# Editing a minibinder against a KilA/APSES-type domain protein

The target was a KilA/APSES-type helix-turn-helix DNA-binding domain-containing protein from Enterobacterales, possibly just one domain of it. The site was mostly helical, with aromatic and aliphatic side chains interspersed with acidic ones.

Target sequence: MKDPTVILNGVNVRVDSEERYNLNDLHKSAVLGGNATESQRTGEFLERAQVKYFVQELAIATIIAPVRTINGGKNPGSWGLELIAIRYAAWIEPKFEIQFYNDFV

Starting 80-residue minibinder: MSELEEYLEVAERFLKRAEEEGNHLGVFALRLIERAIRRFRRREREGESGSDKLLRLLLSSFFPSYEAVIERIREREERR

Predicted structure:
């Protein structure tokens, strides 16, 4: 199987065969890069009402679960489809949101 | 041109700037946004509805107010 990882701040962000990104790897990478705090955990993100609503809408639009949580084995963690990973990155990196806004105006 | 195509052009400009500034998290997010827009555009052409709703939900995570951004664009087009 080819290695579908993305390297961010020296951390391999794992990607599964359904193109779900390991959100715990992304959090670790963002903390190491100084973009996030340890308290901006994936569990807290996934519990937010706006995120739950987005996941529900994405599940309606796709035939696969947008988020999978694996508690053991070789690949534990919360795995999210591409749009979930993007939304998490925006939640932890407010400079990215500000950059988009300034370039529109 | 569709709204998705306009956002793709904007995303490509933002990606270039993020690369020049060394904004690694920004480059990661922008490349994923680009891929997501292309997938929704393909689904829209194949007759699948709902991509506009998901685009709006995605944009809400990047802007404080999507409607305010659209209104500013509309105002700038009306002024000289």

All structures and binding effects described here were computed, and none was measured. Each round edited the best design so far, called the baseline.

## The central helices and the segment beyond them

Round 1 tried G26L, which was predicted to improve binding. The binder's Gly26, in helix 2, had only grazed target Phe96, whereas leucine rested against the ring. Covering that hydrophobic surface probably outweighed two lost contacts, from binder Ala29 to target Phe96 and from binder Leu57 to target Arg87. The edit was kept.

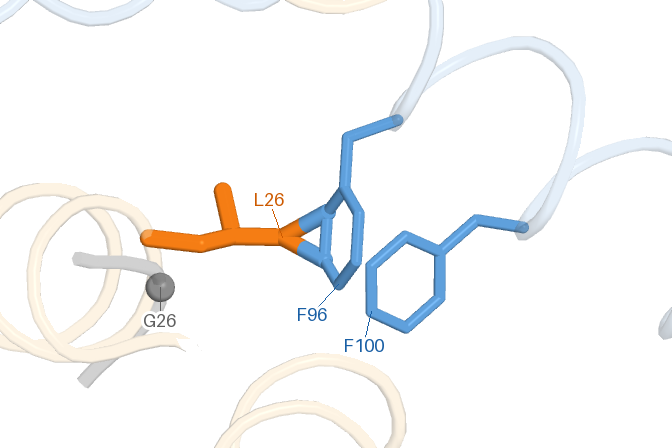
G26L beside target Phe96 and Phe100, with the old side chain gray, the new one orange and target residues blue. Here and below, any dashes link polar atoms that lie close in one sampled model; the text goes by what most predictions agree on, which may be fewer bonds.

In round 2, L54Y with F63M was predicted to leave the binder better able to bind. In helix 3, Leu54 had touched target Glu57, Leu58 and Ala61, while tyrosine met Leu83 instead. Binder loop position 63 went from brushing target Glu97 to lying against Phe100 and Tyr101, and helix 1 shifted its contacts around target Phe104. Better hydrophobic contact may explain the gain, but neither edit was tested alone. Both were kept.

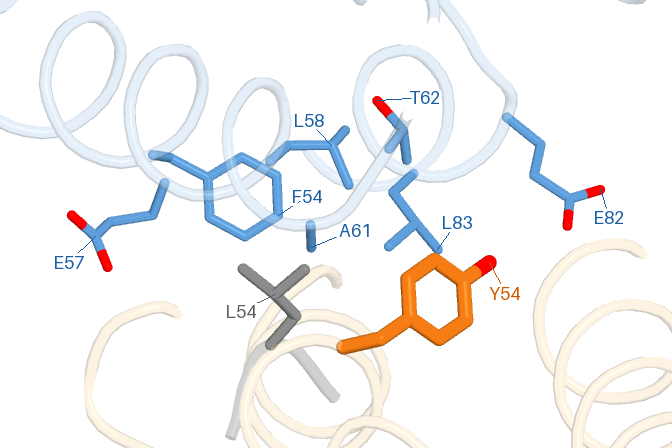
L54Y among target residues including Glu57, Leu58, Ala61 and Leu83.

Computed binding strength for V69E, in round 3, seemed level with the baseline. Neither valine nor glutamate held a steady target contact from this helix 4 position, which may be why the charge was tolerated. Valine stayed.

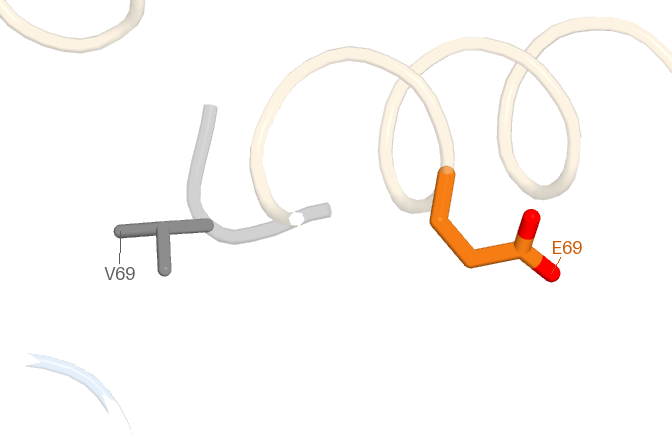
V69E, with the old binder laid onto the new pose and no target residue near enough to draw.

Round 4's F28A variant looked like a worse binder than the baseline in the prediction. Phe28, in binder helix 2, had spanned target Leu8, Tyr21 and Leu26, but alanine reached only Leu8. New contacts elsewhere apparently could not replace the ring's hydrophobic coverage, and the edit was dropped.

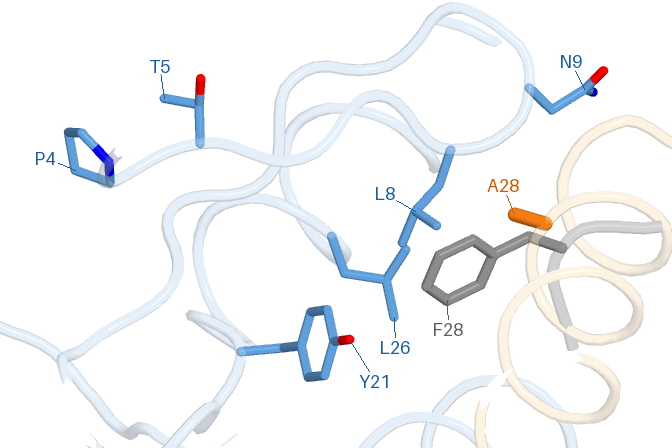
F28A with nearby target residues including Leu8, Tyr21 and Leu26.

With Y66F introduced in round 5, predicted affinity fell. The binder's loop residue Tyr66 had skimmed target Tyr101, and phenylalanine had no lasting contact. Helix 1 also lost contacts with target Phe100, Asp103 and Phe104, though it was unclear why removing a hydroxyl would cause that. Tyrosine stayed.

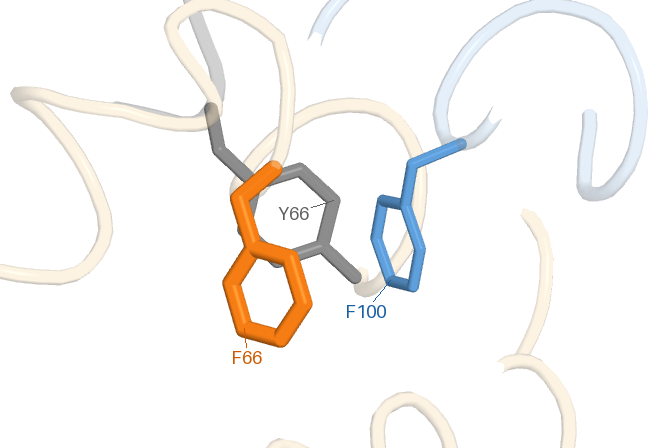
Y66F near target Phe100, with the old binder laid onto the new pose.

## Salt bridges and the hydrophobic center

With R39Y and L57I in place, the round 6 binder was predicted to underperform the baseline. Replacing Arg39 in helix 2 removed a salt bridge to target Glu82, and tyrosine found no steady partner. In helix 3, Leu57 had fitted against target Phe54, Glu57 and Leu58, while the beta-branched isoleucine only grazed Phe54. Either loss could have mattered, and both edits were dropped.

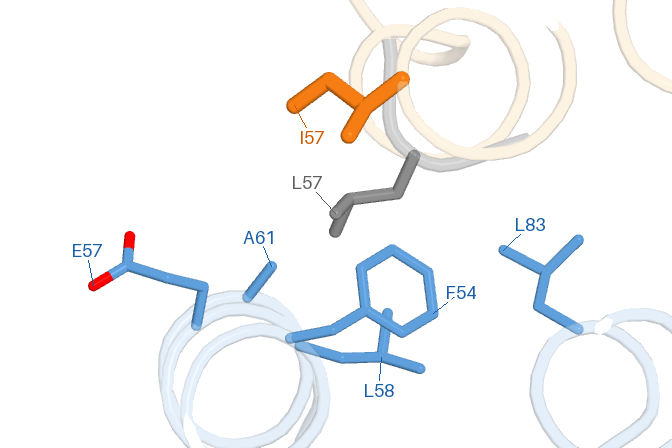
L57I among target residues including Phe54, Glu57 and Leu58.

Round 7 paired F14P with K53T, which worsened modelled binding. Phe14 in helix 1 had covered target Phe96, Gln99 and Phe100, whereas proline touched only Asp103. Lys53 in helix 3 gave up a salt bridge to target Glu57 and contact with Ile60, leaving threonine against Ala61. Proline also tends to disrupt helices, but the pairing left the cause unresolved. Neither edit was kept.

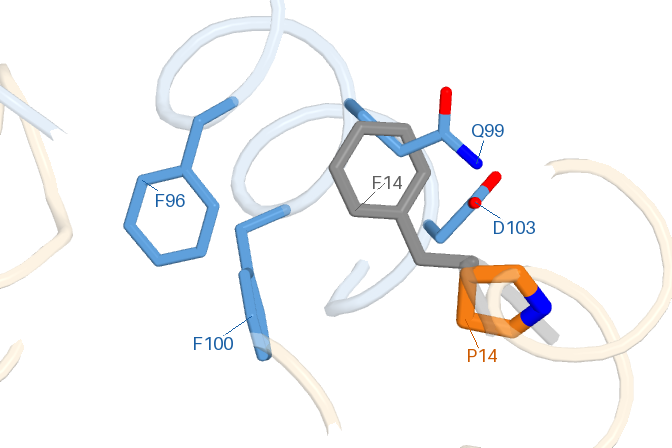
F14P beside target Phe96, Gln99, Phe100 and Asp103.

In round 8, L32F was predicted to leave the binder far less able to bind. Leu32 in helix 2 had nestled against target Tyr21 and Ile86. With phenylalanine, the binder could not be placed reliably, so there were no new contacts to interpret. The ring may have been too bulky for that space, and leucine stayed.

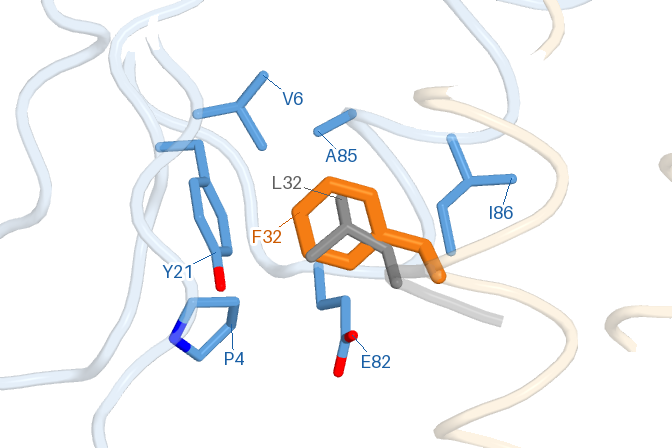
L32F with target residues including Tyr21, Glu82 and Ile86.

Predicted binding strength for round 9's L26I seemed level with the baseline. Isoleucine preserved leucine's contact with target Phe96 and added Glu93. Taken with round 1, this suggested that either aliphatic side chain could supply the coverage glycine lacked. The baseline retained Leu26.

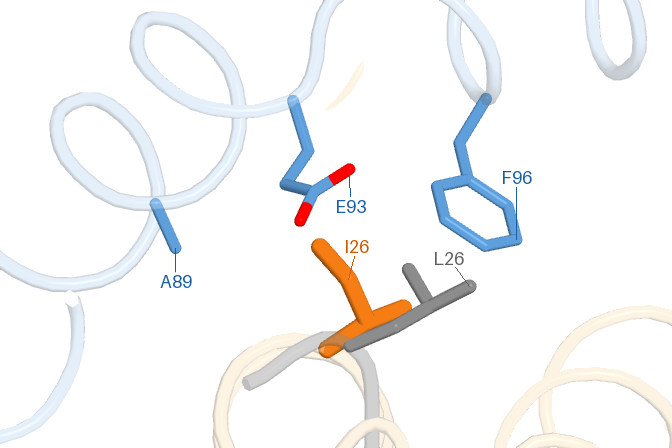
L26I beside target Ala89, Glu93 and Phe96.

## Around the target's C-terminal helix

Round 10's variant, Y7M with Y66H, looked like a better binder than the baseline in the prediction. Met7 in helix 1 maintained tyrosine's contact with target Phe104. Where binder Tyr66 had only skimmed target Tyr101, histidine settled against Tyr101 and Glu97 and hydrogen-bonded to the latter, a natural acceptor for its ring NH. Binder Ile73 also reached target Phe104. Both edits were kept, though this round could not divide the credit.

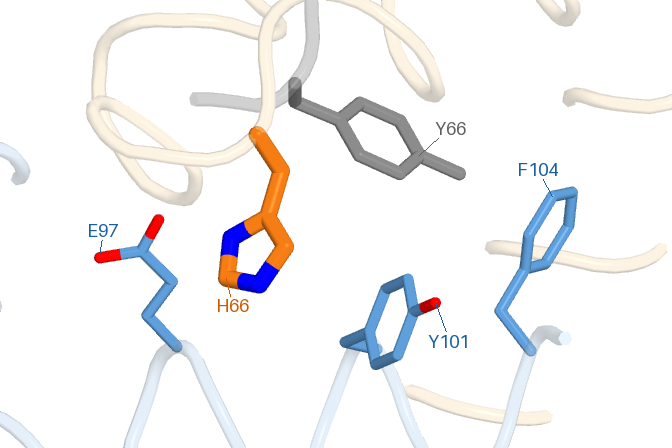
Y66H beside target Glu97, Tyr101 and Phe104.

With E6V introduced in round 11, computed affinity held steady. Valine in helix 1 leaned on target Phe104, which glutamate had scarcely reached. The added contact brought no clear benefit, perhaps because other binder residues already covered that ring. The edit was not kept.

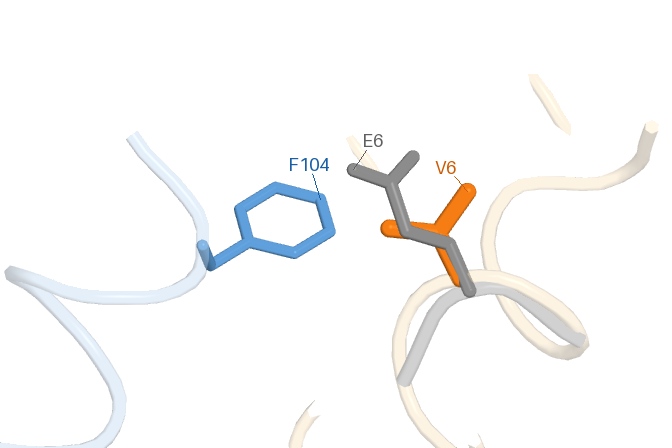
E6V next to target Phe104.

With A18Y in place, the round 12 binder was predicted to outbind the baseline. Ala18 in helix 1 had made no stable target contact. Tyrosine reached target Phe96 and hydrogen-bonded to Gln99, so its ring and hydroxyl plausibly suited these neighboring nonpolar and polar groups. It joined the baseline.

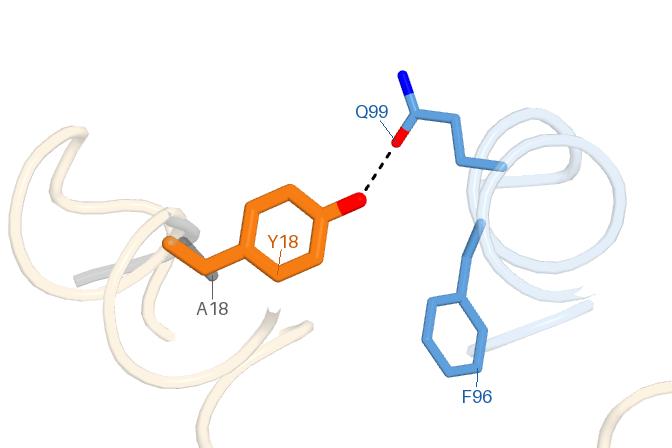
A18Y beside target Phe96 and Gln99.

Round 13 combined S65G and V69F, which left predicted binding about the same. Binder loop position 65 kept its hydrogen bond to target Glu97, made through the backbone. Binder Val69 had touched target Tyr101 in this baseline, and phenylalanine added Phe104 and Val105. The contacts did not explain why broader coverage brought no gain, and neither edit was kept.

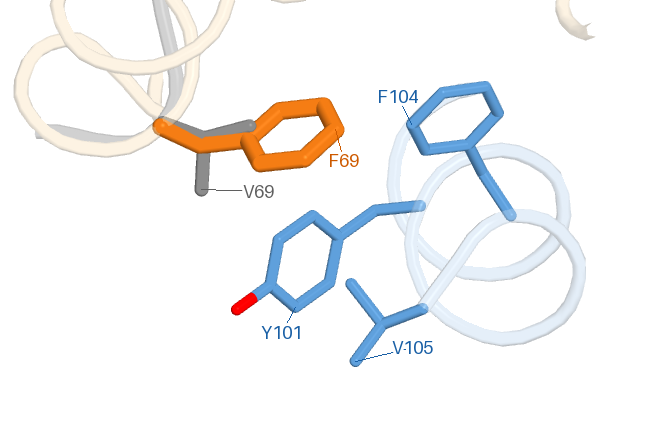
V69F beside target Tyr101, Phe104 and Val105.

## Along binder helices 1 and 2

In round 14, E3A with A11T was predicted to leave the binder less able to bind. In helix 1, Glu3 had lain against target Phe104, which alanine hardly reached, while position 11 only brushed target Phe100 either way. Binder His66 also lost its contacts with target Glu97 and Tyr101, so the cost may have been partly indirect. Neither edit could be singled out, and both were dropped.

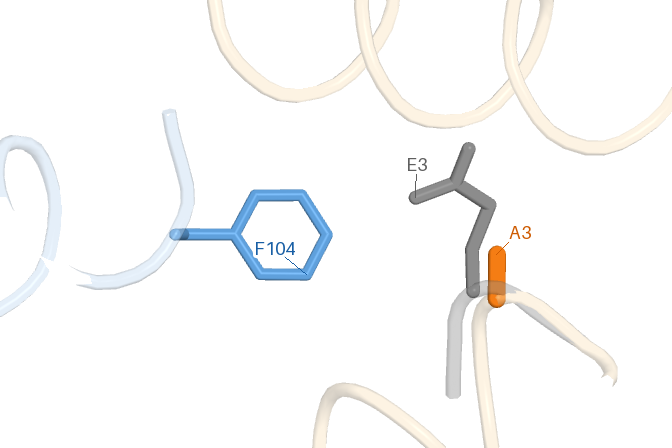
E3A next to target Phe104.

Modelled binding strength for R38K, in round 15, seemed level with the baseline. This helix 2 edit preserved the positive charge, and neither side chain consistently engaged the target. Arginine stayed.

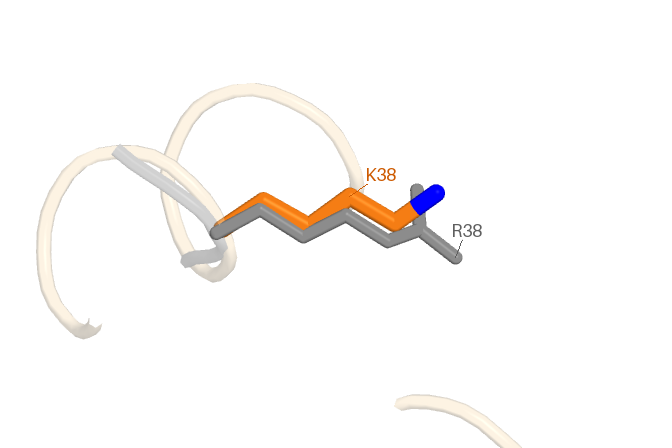
R38K, with no target residue near enough to draw.

Round 16's M7Y variant looked like a worse binder than the baseline in the prediction. Both side chains met target Phe100 and Phe104. With tyrosine, despite gains elsewhere, binder Phe62 lost target Phe96 and binder Ile73 lost target Phe104. Flexible methionine may have let the surrounding interface fit better. This single reversal supported a role for Met7 in round 10's gain, and methionine stayed.

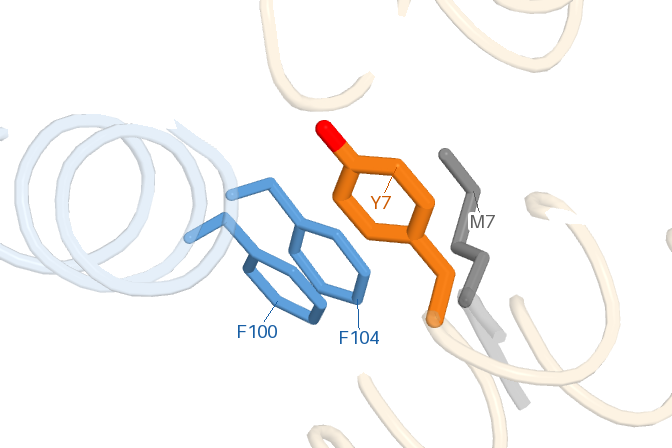
M7Y beside target Phe100 and Phe104.

## The whole interface

The best design came from round 12 and carried Y7M, A18Y, G26L, L54Y, F63M and Y66H. It was predicted to bind far better than the start, with a confidently modelled interface.

Final sequence: MSELEEMLEVAERFLKRYEEEGNHLLVFALRLIERAIRRFRRREREGESGSDKYLRLLLSSFMPSHEAVIERIREREERR

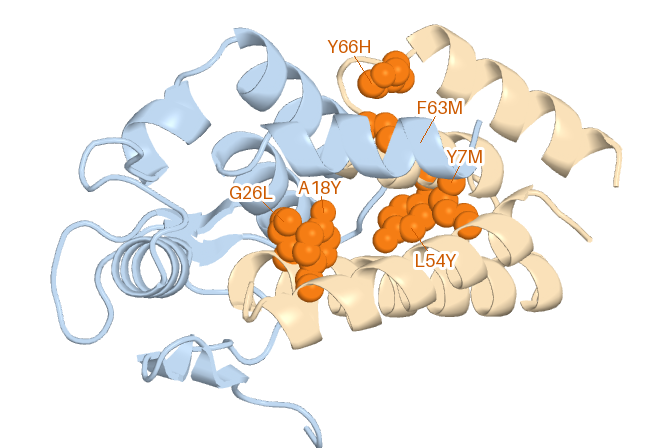
The final complex, with the target pale blue, the binder pale orange and side chains that differ from the start as orange spheres.

The predictions favored hydrophobic coverage of target Phe96, Phe100 and Phe104. On the binder, single edits supported methionine over tyrosine at position 7, tyrosine at 18, and leucine or isoleucine at 26. Around target Tyr21, they favored the binder's large Phe28 and smaller Leu32.

Evidence from paired edits was less specific. The favored designs retained binder Glu3, Phe14 and Leu57, along with Arg39 and Lys53 opposite target Glu82 and Glu57. They also carried Tyr54 against target Leu83, His66 hydrogen-bonded to target Glu97, and Met63, although that methionine was not among the final contacts.

The predictions argued against shrinking binder position 28 to alanine and especially against enlarging 32 to phenylalanine. More tentatively, they disfavored removing those salt bridges or putting proline in helix 1. Extra contact alone was not enough: the clearest single-edit gains came where glycine or alanine gave way to a side chain that could reach target Phe96.